# Exploring a minibinder's interface with a bacterial cell division protein

Our target was a bacterial cell division protein, or possibly one domain of it.

Target sequence: MTVDEIVCHFGTIKKTAEFYGVTPEAVSMWKRRAGGLIPKSRALEAELRTRGKLKYRTDLYEKVQIQVNKRVVEN

Starting binder: SEEEVREILRHIRKLRDTIRGFREILRNIGSEEGEELAKRLRRLRRRLEKIERGVHRGEDVDQLKRNVAEVQFEIDDVRDEILELIIRLRQ

The predicted pose of the binder on its target:
């Protein structure tokens, strides 16, 4: 789940921050993560609390990890 | 502003509570990997204490917000690592 996806669901960074009980600055900082993905635990939390309207999507986190590993090995 | 300062302090308190909860989980696990995560959490708690002192000294509000957000970022990393540790232990 990307930061853009979660922010789109809640409408604003501020509303997303309110959902998680974090600051808007913290949500914005998630954009620095590999692939722009939110932390796995935050994606799991969203799936549980939205009763499946948002999906964790394991494949996204595995795909990003593979790309990070390839970059480290080739460099 | 006074409202922004109160919000910063509220978030610092929340993060300290989160760290306490994670340390309790890690203590119950008792693994070597769990001890390394607990050490990282102690360092993060100390960073929060430093930020809180900065609030009381009247440091720049925007910088204080960024510093808190950086700690939140690292706590979320630890949260993910704790989750992965628990999953591996259930194997």
């Amino acid at each position: 789940m990307t930061v853009d996806e979660i922010v789109c669901h809640f409408g604003t960074i501020k509303k997303t921050a309110e959902f998680y009980g974090v600051t808007p600055e913290a949500v914005s900082m998630w954009k620095r993560r590999a692939g722009g993905l939110i932390p796995k635990s935050r994606a799991l939390e969203a799936e549980l609390r939205t009763r499946g309207k948002l999906k964790y999507r394991t494949d996204l986190y595995e795909k990003v990890q593979i790309q990070v590993n390839k970059r480290v090995v080739e460099n | 502003s006074e409202e922004e300062v109160r919000e910063i302090l509220r978030h610092i308190r929340k993060l300290r509570d989160t760290i306490r909860g994670f340390r309790e989980i890690l203590r119950n696990i008792g693994s070597e990997e769990g001890e390394e995560l607990a050490k990282r959490l102690r360092r993060l708690r100390r960073r929060l204490e430093k930020i809180e002192r900065g609030v009381h000294r009247g440091e720049d509000v925007d910088q204080l917000k960024r510093n808190v957000a950086e700690v939140q970022f690292e706590i979320d990393d630890v949260r993910d690592e704790i989750l992965e540790l628990i999953i591996r232990l259930r194997q």

Every structure here was modeled, and every binding outcome is a prediction drawn from those models rather than a measurement.

## 1. R40F, D77E and R79Q

We begin with R40F, D77E and R79Q, which together increased predicted affinity. On the binder's third helix, Arg79 had lain against target Ser41, close to the like charge of target Arg42. Neutral Gln79 kept the packing and plausibly relieved that repulsion. Glu77 preserved the salt bridge to target Arg33, while position 40, on the second helix, made no lasting contact either way. We cannot divide the credit, but all three were carried forward.

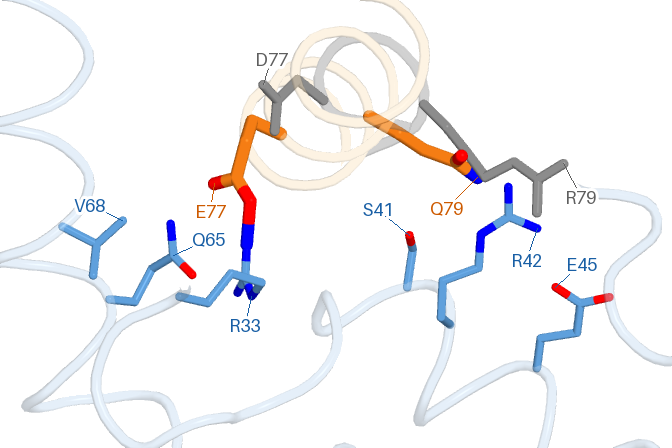
R79Q and D77E near target Arg33, Ser41 and Arg42, with old side chains in gray, new ones in orange and target residues in blue. Only one of the repeated predictions is pictured each time, with dashes for its possible hydrogen bonds; the text goes by what most predictions agree on, which may be fewer bonds.

## 2. D76S

D76S was predicted to diminish binding sharply. Binder Asp76 had hydrogen-bonded to the target's Trp30, packed against its Pro39 and formed a salt bridge with its Arg42. Serine is shorter and uncharged, and with it the model could not place the binder reliably. That suggests the carboxylate was an anchor, and we kept it.

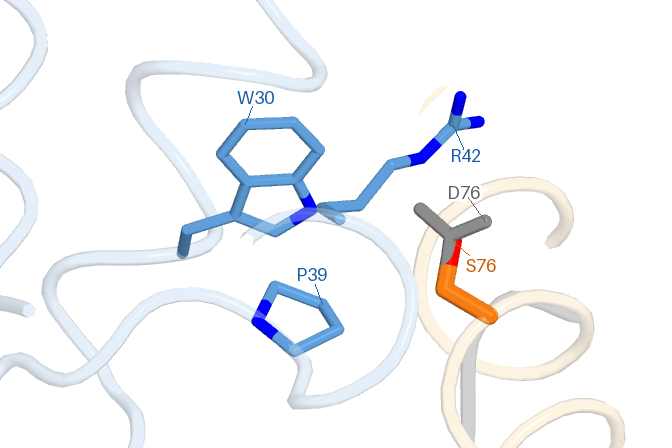
D76S laid onto the earlier design's pose, beside target Trp30, Pro39 and Arg42.

## 3. A69R, Q72L, F73Y and D76N

With A69R, Q72L, F73Y and D76N, predicted affinity decreased steeply. The original residues had covered the target from Val22 and Ala26 across Met29 and Trp30 to Arg42, and the variant yielded no trustworthy arrangement. Asparagine has aspartate's shape without its charge, and arginine may have crowded the space at binder position 69, though neither was tested alone. The running best stood.

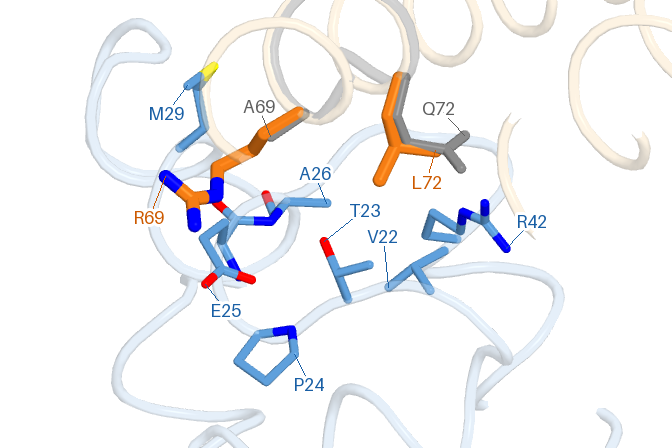
A69R and Q72L laid onto the earlier design's pose, near target Val22, Glu25, Ala26 and Met29.

## 4. E84D

The single replacement E84D was expected to enhance affinity. Toward the end of the binder's third helix, either acid formed a salt bridge with target Lys40, so the contacts do not explain the gain. Perhaps the shorter side chain held its charge in place with less flexibility to give up. This variant became the running best.

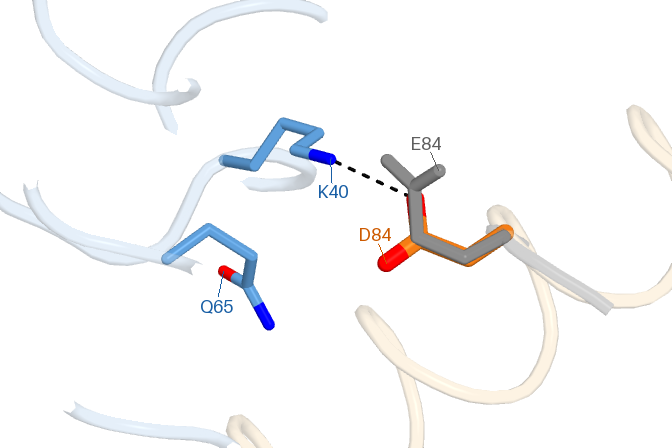
E84D beside target Lys40 and Gln65.

## 5. Q72E

Next came Q72E, and predicted affinity fell a long way. Binder Glu72 lay against target Val22 and Ala26 just as glutamine had, while binder Lys65 lost its packing on target Glu25. One reading is that a charge now sat against nonpolar side chains without a polar partner to compensate. We stayed with the running best.

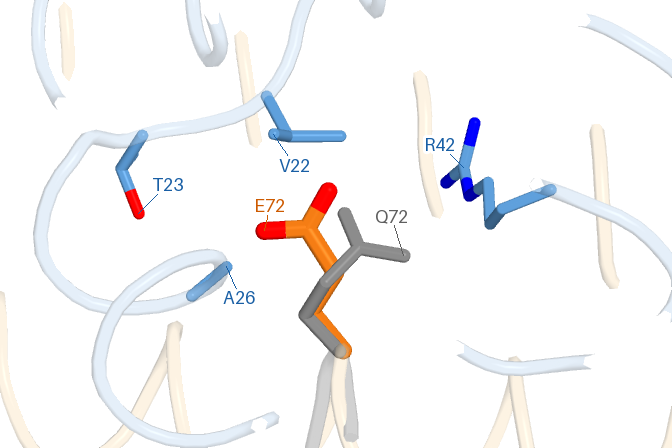
Q72E among target Val22, Thr23 and Ala26.

## 6. F73W, E77Q, Q79N and D84E

Combining F73W, E77Q, Q79N and D84E was expected to reduce affinity greatly. Binder Trp73 retained the packing on target Met29, Trp30 and Arg33, Asn79 added a hydrogen bond to target Ser41, and Glu84 still paired with target Lys40.

But look at target Arg33: it lost its salt bridges to both binder positions 77 and 80. Binder Asp80 also left target Pro39, and binder Asp76 lost its hydrogen bond to target Trp30. Disrupting this acidic cluster probably contributed, and nothing was carried forward.

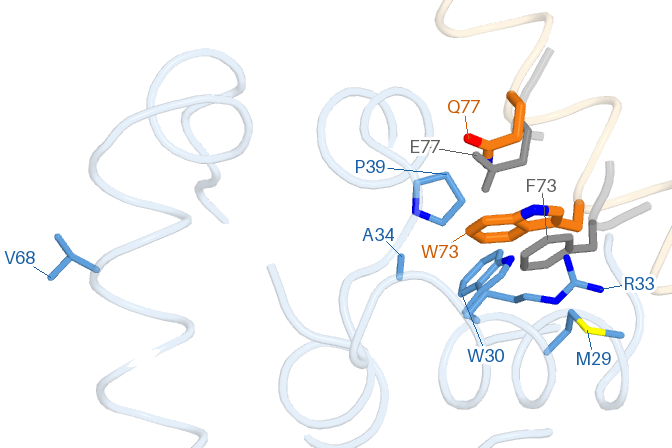
F73W and E77Q near target Met29, Trp30, Arg33 and Pro39.

## 7. K65E, E70D, E77D and E81I

K65E, E70D, E77D and E81I brought a large decrease in predicted affinity. New contacts did appear: binder Ile81 settled against the target's Val68, Asn69 and Val72, and binder Asp77 paired with target Arg71 as well as Arg33.

At the other end, however, binder Glu65 no longer touched the similarly charged target Glu25, and binder Asp70 only grazed target Met29. Packing on target Val22 and Trp30 was lost too. Contacts with the target's tail apparently could not make up for this, so the running best remained.

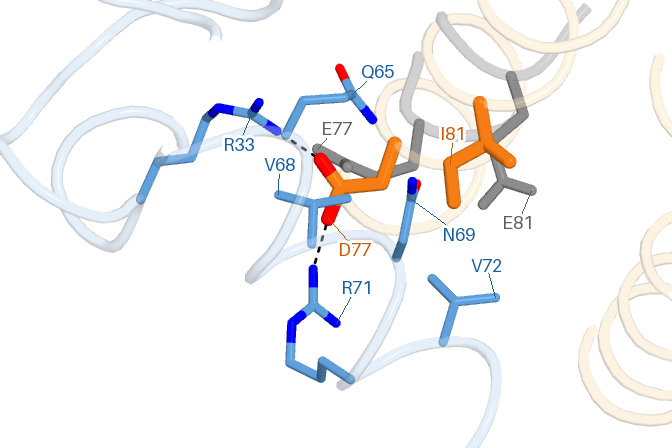
E77D and E81I near target Arg33, Val68, Asn69, Arg71 and Val72.

## 8. E70Q

Predicted affinity decreased with E70Q. The amide is about the same size as the acid, and binder position 70 continued to rest on target Met29. Farther along, binder Lys65 slipped away from target Glu25, hinting at a small shift of the helix, although the cause is uncertain. We retained Glu70.

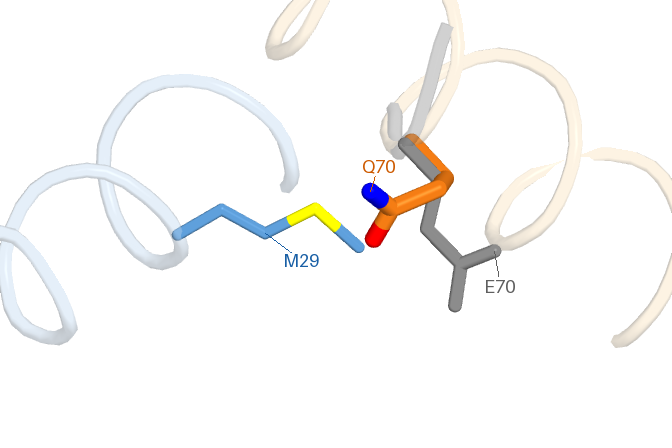
E70Q beside target Met29.

## 9. K39R, R66Q, Q72E and Q79R

The set K39R, R66Q, Q72E and Q79R was predicted to diminish binding. Binder position 39 stayed off the target, and position 66 only brushed it. This time binder Glu72 found hydrogen bonds to the side chain and backbone of target Thr23. Meanwhile, binder Arg79 put a positive charge back beside target Arg42, which may have outweighed them. The running best was unchanged.

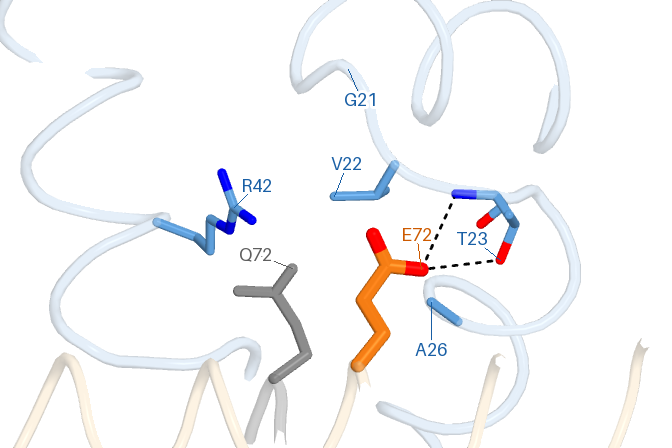
Q72E near target Val22, Thr23 and Ala26.

## 10. A69G

A69G was predicted to boost binding. Binder Ala69 had packed against target Glu25, Ala26 and Met29, which glycine touched only lightly. Binder Asp76 also lost its hydrogen bond to target Trp30, and binder Leu83 eased off target Lys40.

Why would less contact help? The contacts alone do not tell us. Glycine usually destabilizes a helix, but removing the methyl group may have let this one sit more comfortably against the target. Gly69 joined the running best.

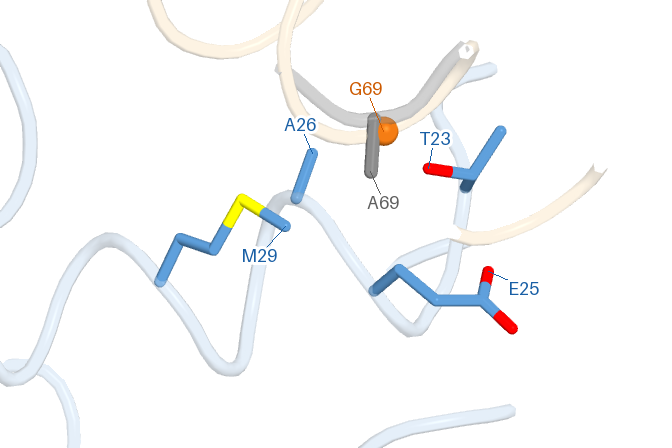
A69G facing target Thr23, Glu25, Ala26 and Met29.

## 11. F40N, R43V and E77D

F40N, R43V and E77D together were expected to reduce affinity substantially. On the binder's second helix, position 40 still had no lasting contact, and position 43 lost a faint touch on target Asn75. Binder Asp77 kept the salt bridge to target Arg33, and binder Asp76 regained its hydrogen bond to target Trp30. Little here accounts for so large a drop, and the variant was set aside.

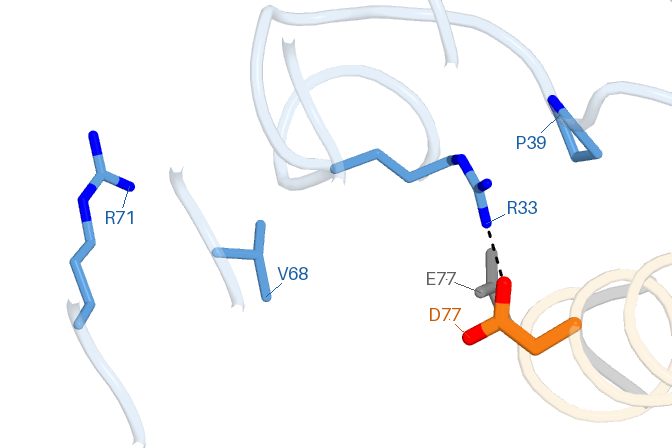
E77D near target Arg33, Pro39 and Arg71.

## 12. E77G, E81N and L83F

Predicted affinity decreased markedly with E77G, E81N and L83F. Binder Phe83 packed on target Lys40 more fully than leucine had, while Asn81 gave up a glancing contact with target Val68. Glycine at binder position 77 removed the salt bridge to target Arg33, a likely cost that the returning hydrogen bond from binder Asp76 to target Trp30 did not offset. We kept the running best.

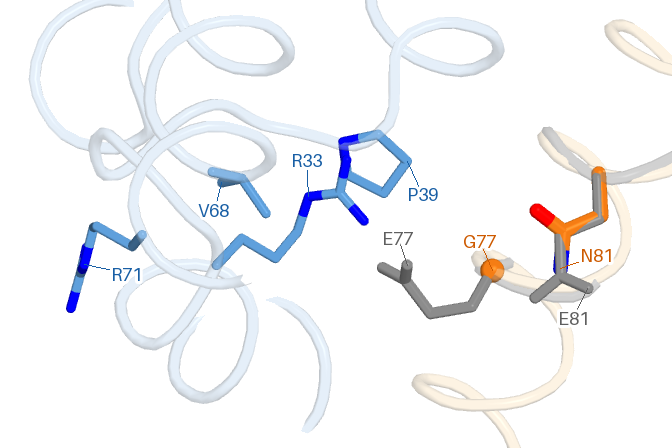
E77G and E81N near target Arg33 and Val68.

## 13. E70Q

We return to E70Q, now alongside Gly69, where it left predicted affinity essentially unchanged. Binder Gln70 packed on target Met29 as glutamate had, and this time no contact was lost elsewhere. The effect of a replacement evidently depended on its surroundings. Glu70 stayed in the running best.

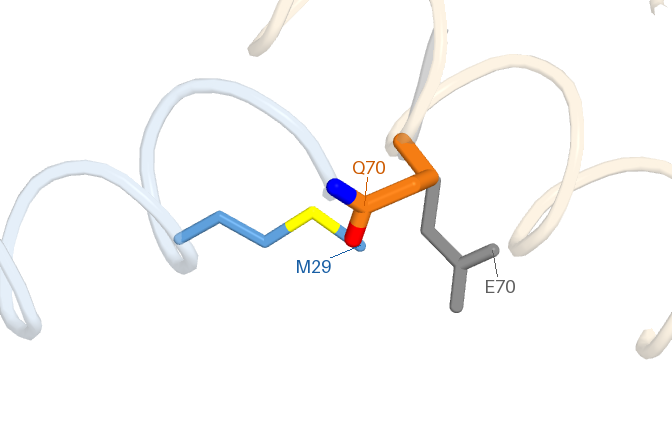
E70Q next to target Met29.

## 14. H11R, G69A and D84E

H11R, G69A and D84E were predicted to diminish binding considerably. On the binder's first helix, Arg11 traded histidine's packing on target Thr23 for a hydrogen bond to the backbone of target Gly21. Binder Ala69 packed on target Glu25 and Met29, and binder Lys65 gained a salt bridge to that Glu25. Binder Glu84 kept target Lys40 as a partner but lost aspartate's hydrogen bond to target Gln65.

Two of these replacements reversed earlier gains, so we cannot simply blame the arginine. None was adopted.

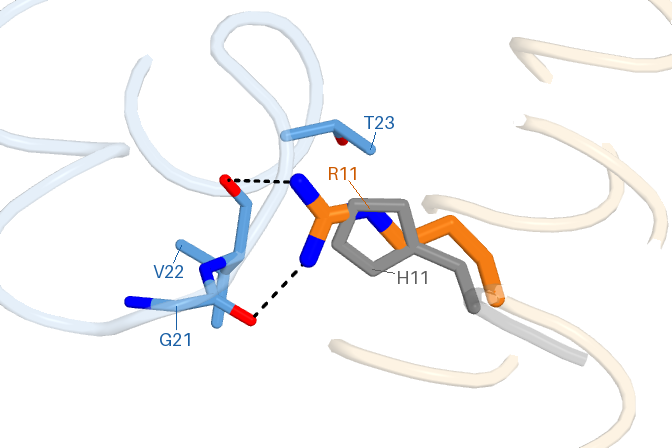
H11R beside target Gly21, Val22 and Thr23.

## 15. D76W

With D76W, predicted affinity decreased drastically. Binder Asp76 had sat against target Pro39 and paired with target Arg42, whereas tryptophan left the binder's placement unresolved. Small, similar-sized and bulky substitutes had now all given that result, which points to their shared lack of negative charge. Asp76 remained.

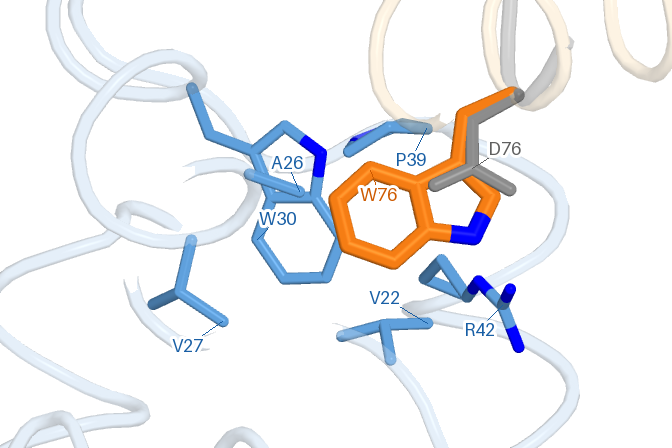
D76W laid onto the earlier design's pose, near target Trp30, Pro39 and Arg42.

## 16. L15S, E70Q, Q72E and E74N

Predicted affinity increased with L15S, E70Q, Q72E and E74N. Binder positions 15 and 74 had no lasting target contact before or after, and Gln70 stayed on target Met29. Binder Glu72 shifted from target Ala26 toward Thr23, hydrogen-bonding to its side chain and backbone. Binder Phe40 also reached target Val73, and binder Asp76 packed against target Arg42.

Those hydrogen bonds may have satisfied the new charge, and removing nearby acids may have eased repulsion within the binder. No replacement can take sole credit, and all four entered the running best.

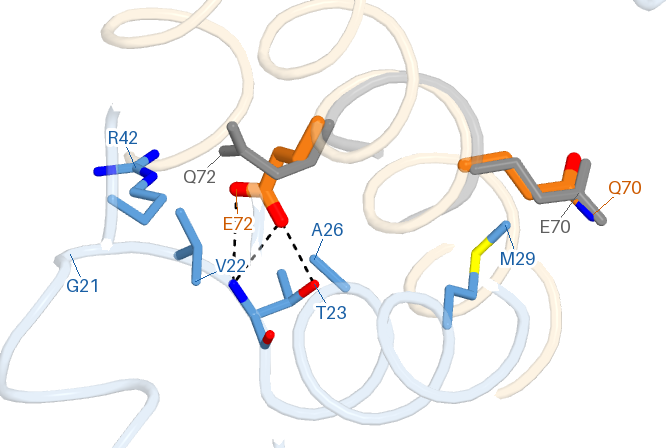
Q72E and E70Q near target Val22, Thr23, Ala26 and Met29.

## 17. E36R

E36R made no appreciable difference to predicted affinity. This position on the binder's second helix had no persistent target contact with either charge. Binder Phe40 lost its packing on target Val73, suggesting that contact mattered little. The running best kept Glu36.

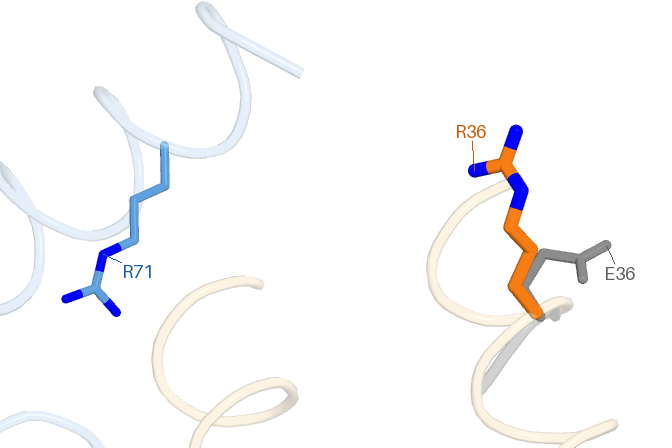
E36R with target Arg71.

## What this target wants from a binder

The best design overall was variant 16, with far higher predicted affinity than the start and a confidently modeled interface.

Final binder: SEEEVREILRHIRKSRDTIRGFREILRNIGSEEGEELAKFLRRLRRRLEKIERGVHRGEDVDQLKRNVGQVEFNIDEVQDEILDLIIRLRQ

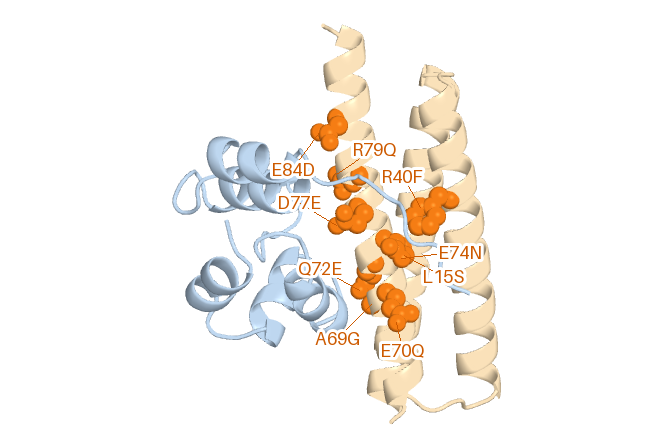
The whole final complex, with the target in pale blue, the binder in pale orange and side chains that differ from the start as orange spheres.

The predictions favor a binder whose third helix presents acids to the target's basic patch. Asp76, paired with target Arg42, had the clearest support. Glu77 and Asp80 met target Arg33, and Asp80, which was never replaced, also hydrogen-bonded to the backbone of target Lys40 and Ser41. At position 84, aspartate was preferred to glutamate opposite target Lys40, and neutral Gln79 appeared to suit the spot beside target Arg42.

Along the neighboring surface, the favored design laid Phe73 across target Met29, Trp30 and Arg33, with His11 against target Val22 and Thr23. Glycine was preferred to alanine at position 69. Glu72 featured in a gain only when it hydrogen-bonded to target Thr23 and came with Gly69 and other replacements, including Gln70.

The predictions argue against removing the charge at binder position 76 or 77, placing a positive charge at 79, or adding bulk at 69. They also caution against chasing extra contacts, particularly with the target's tail, at the expense of the main interface.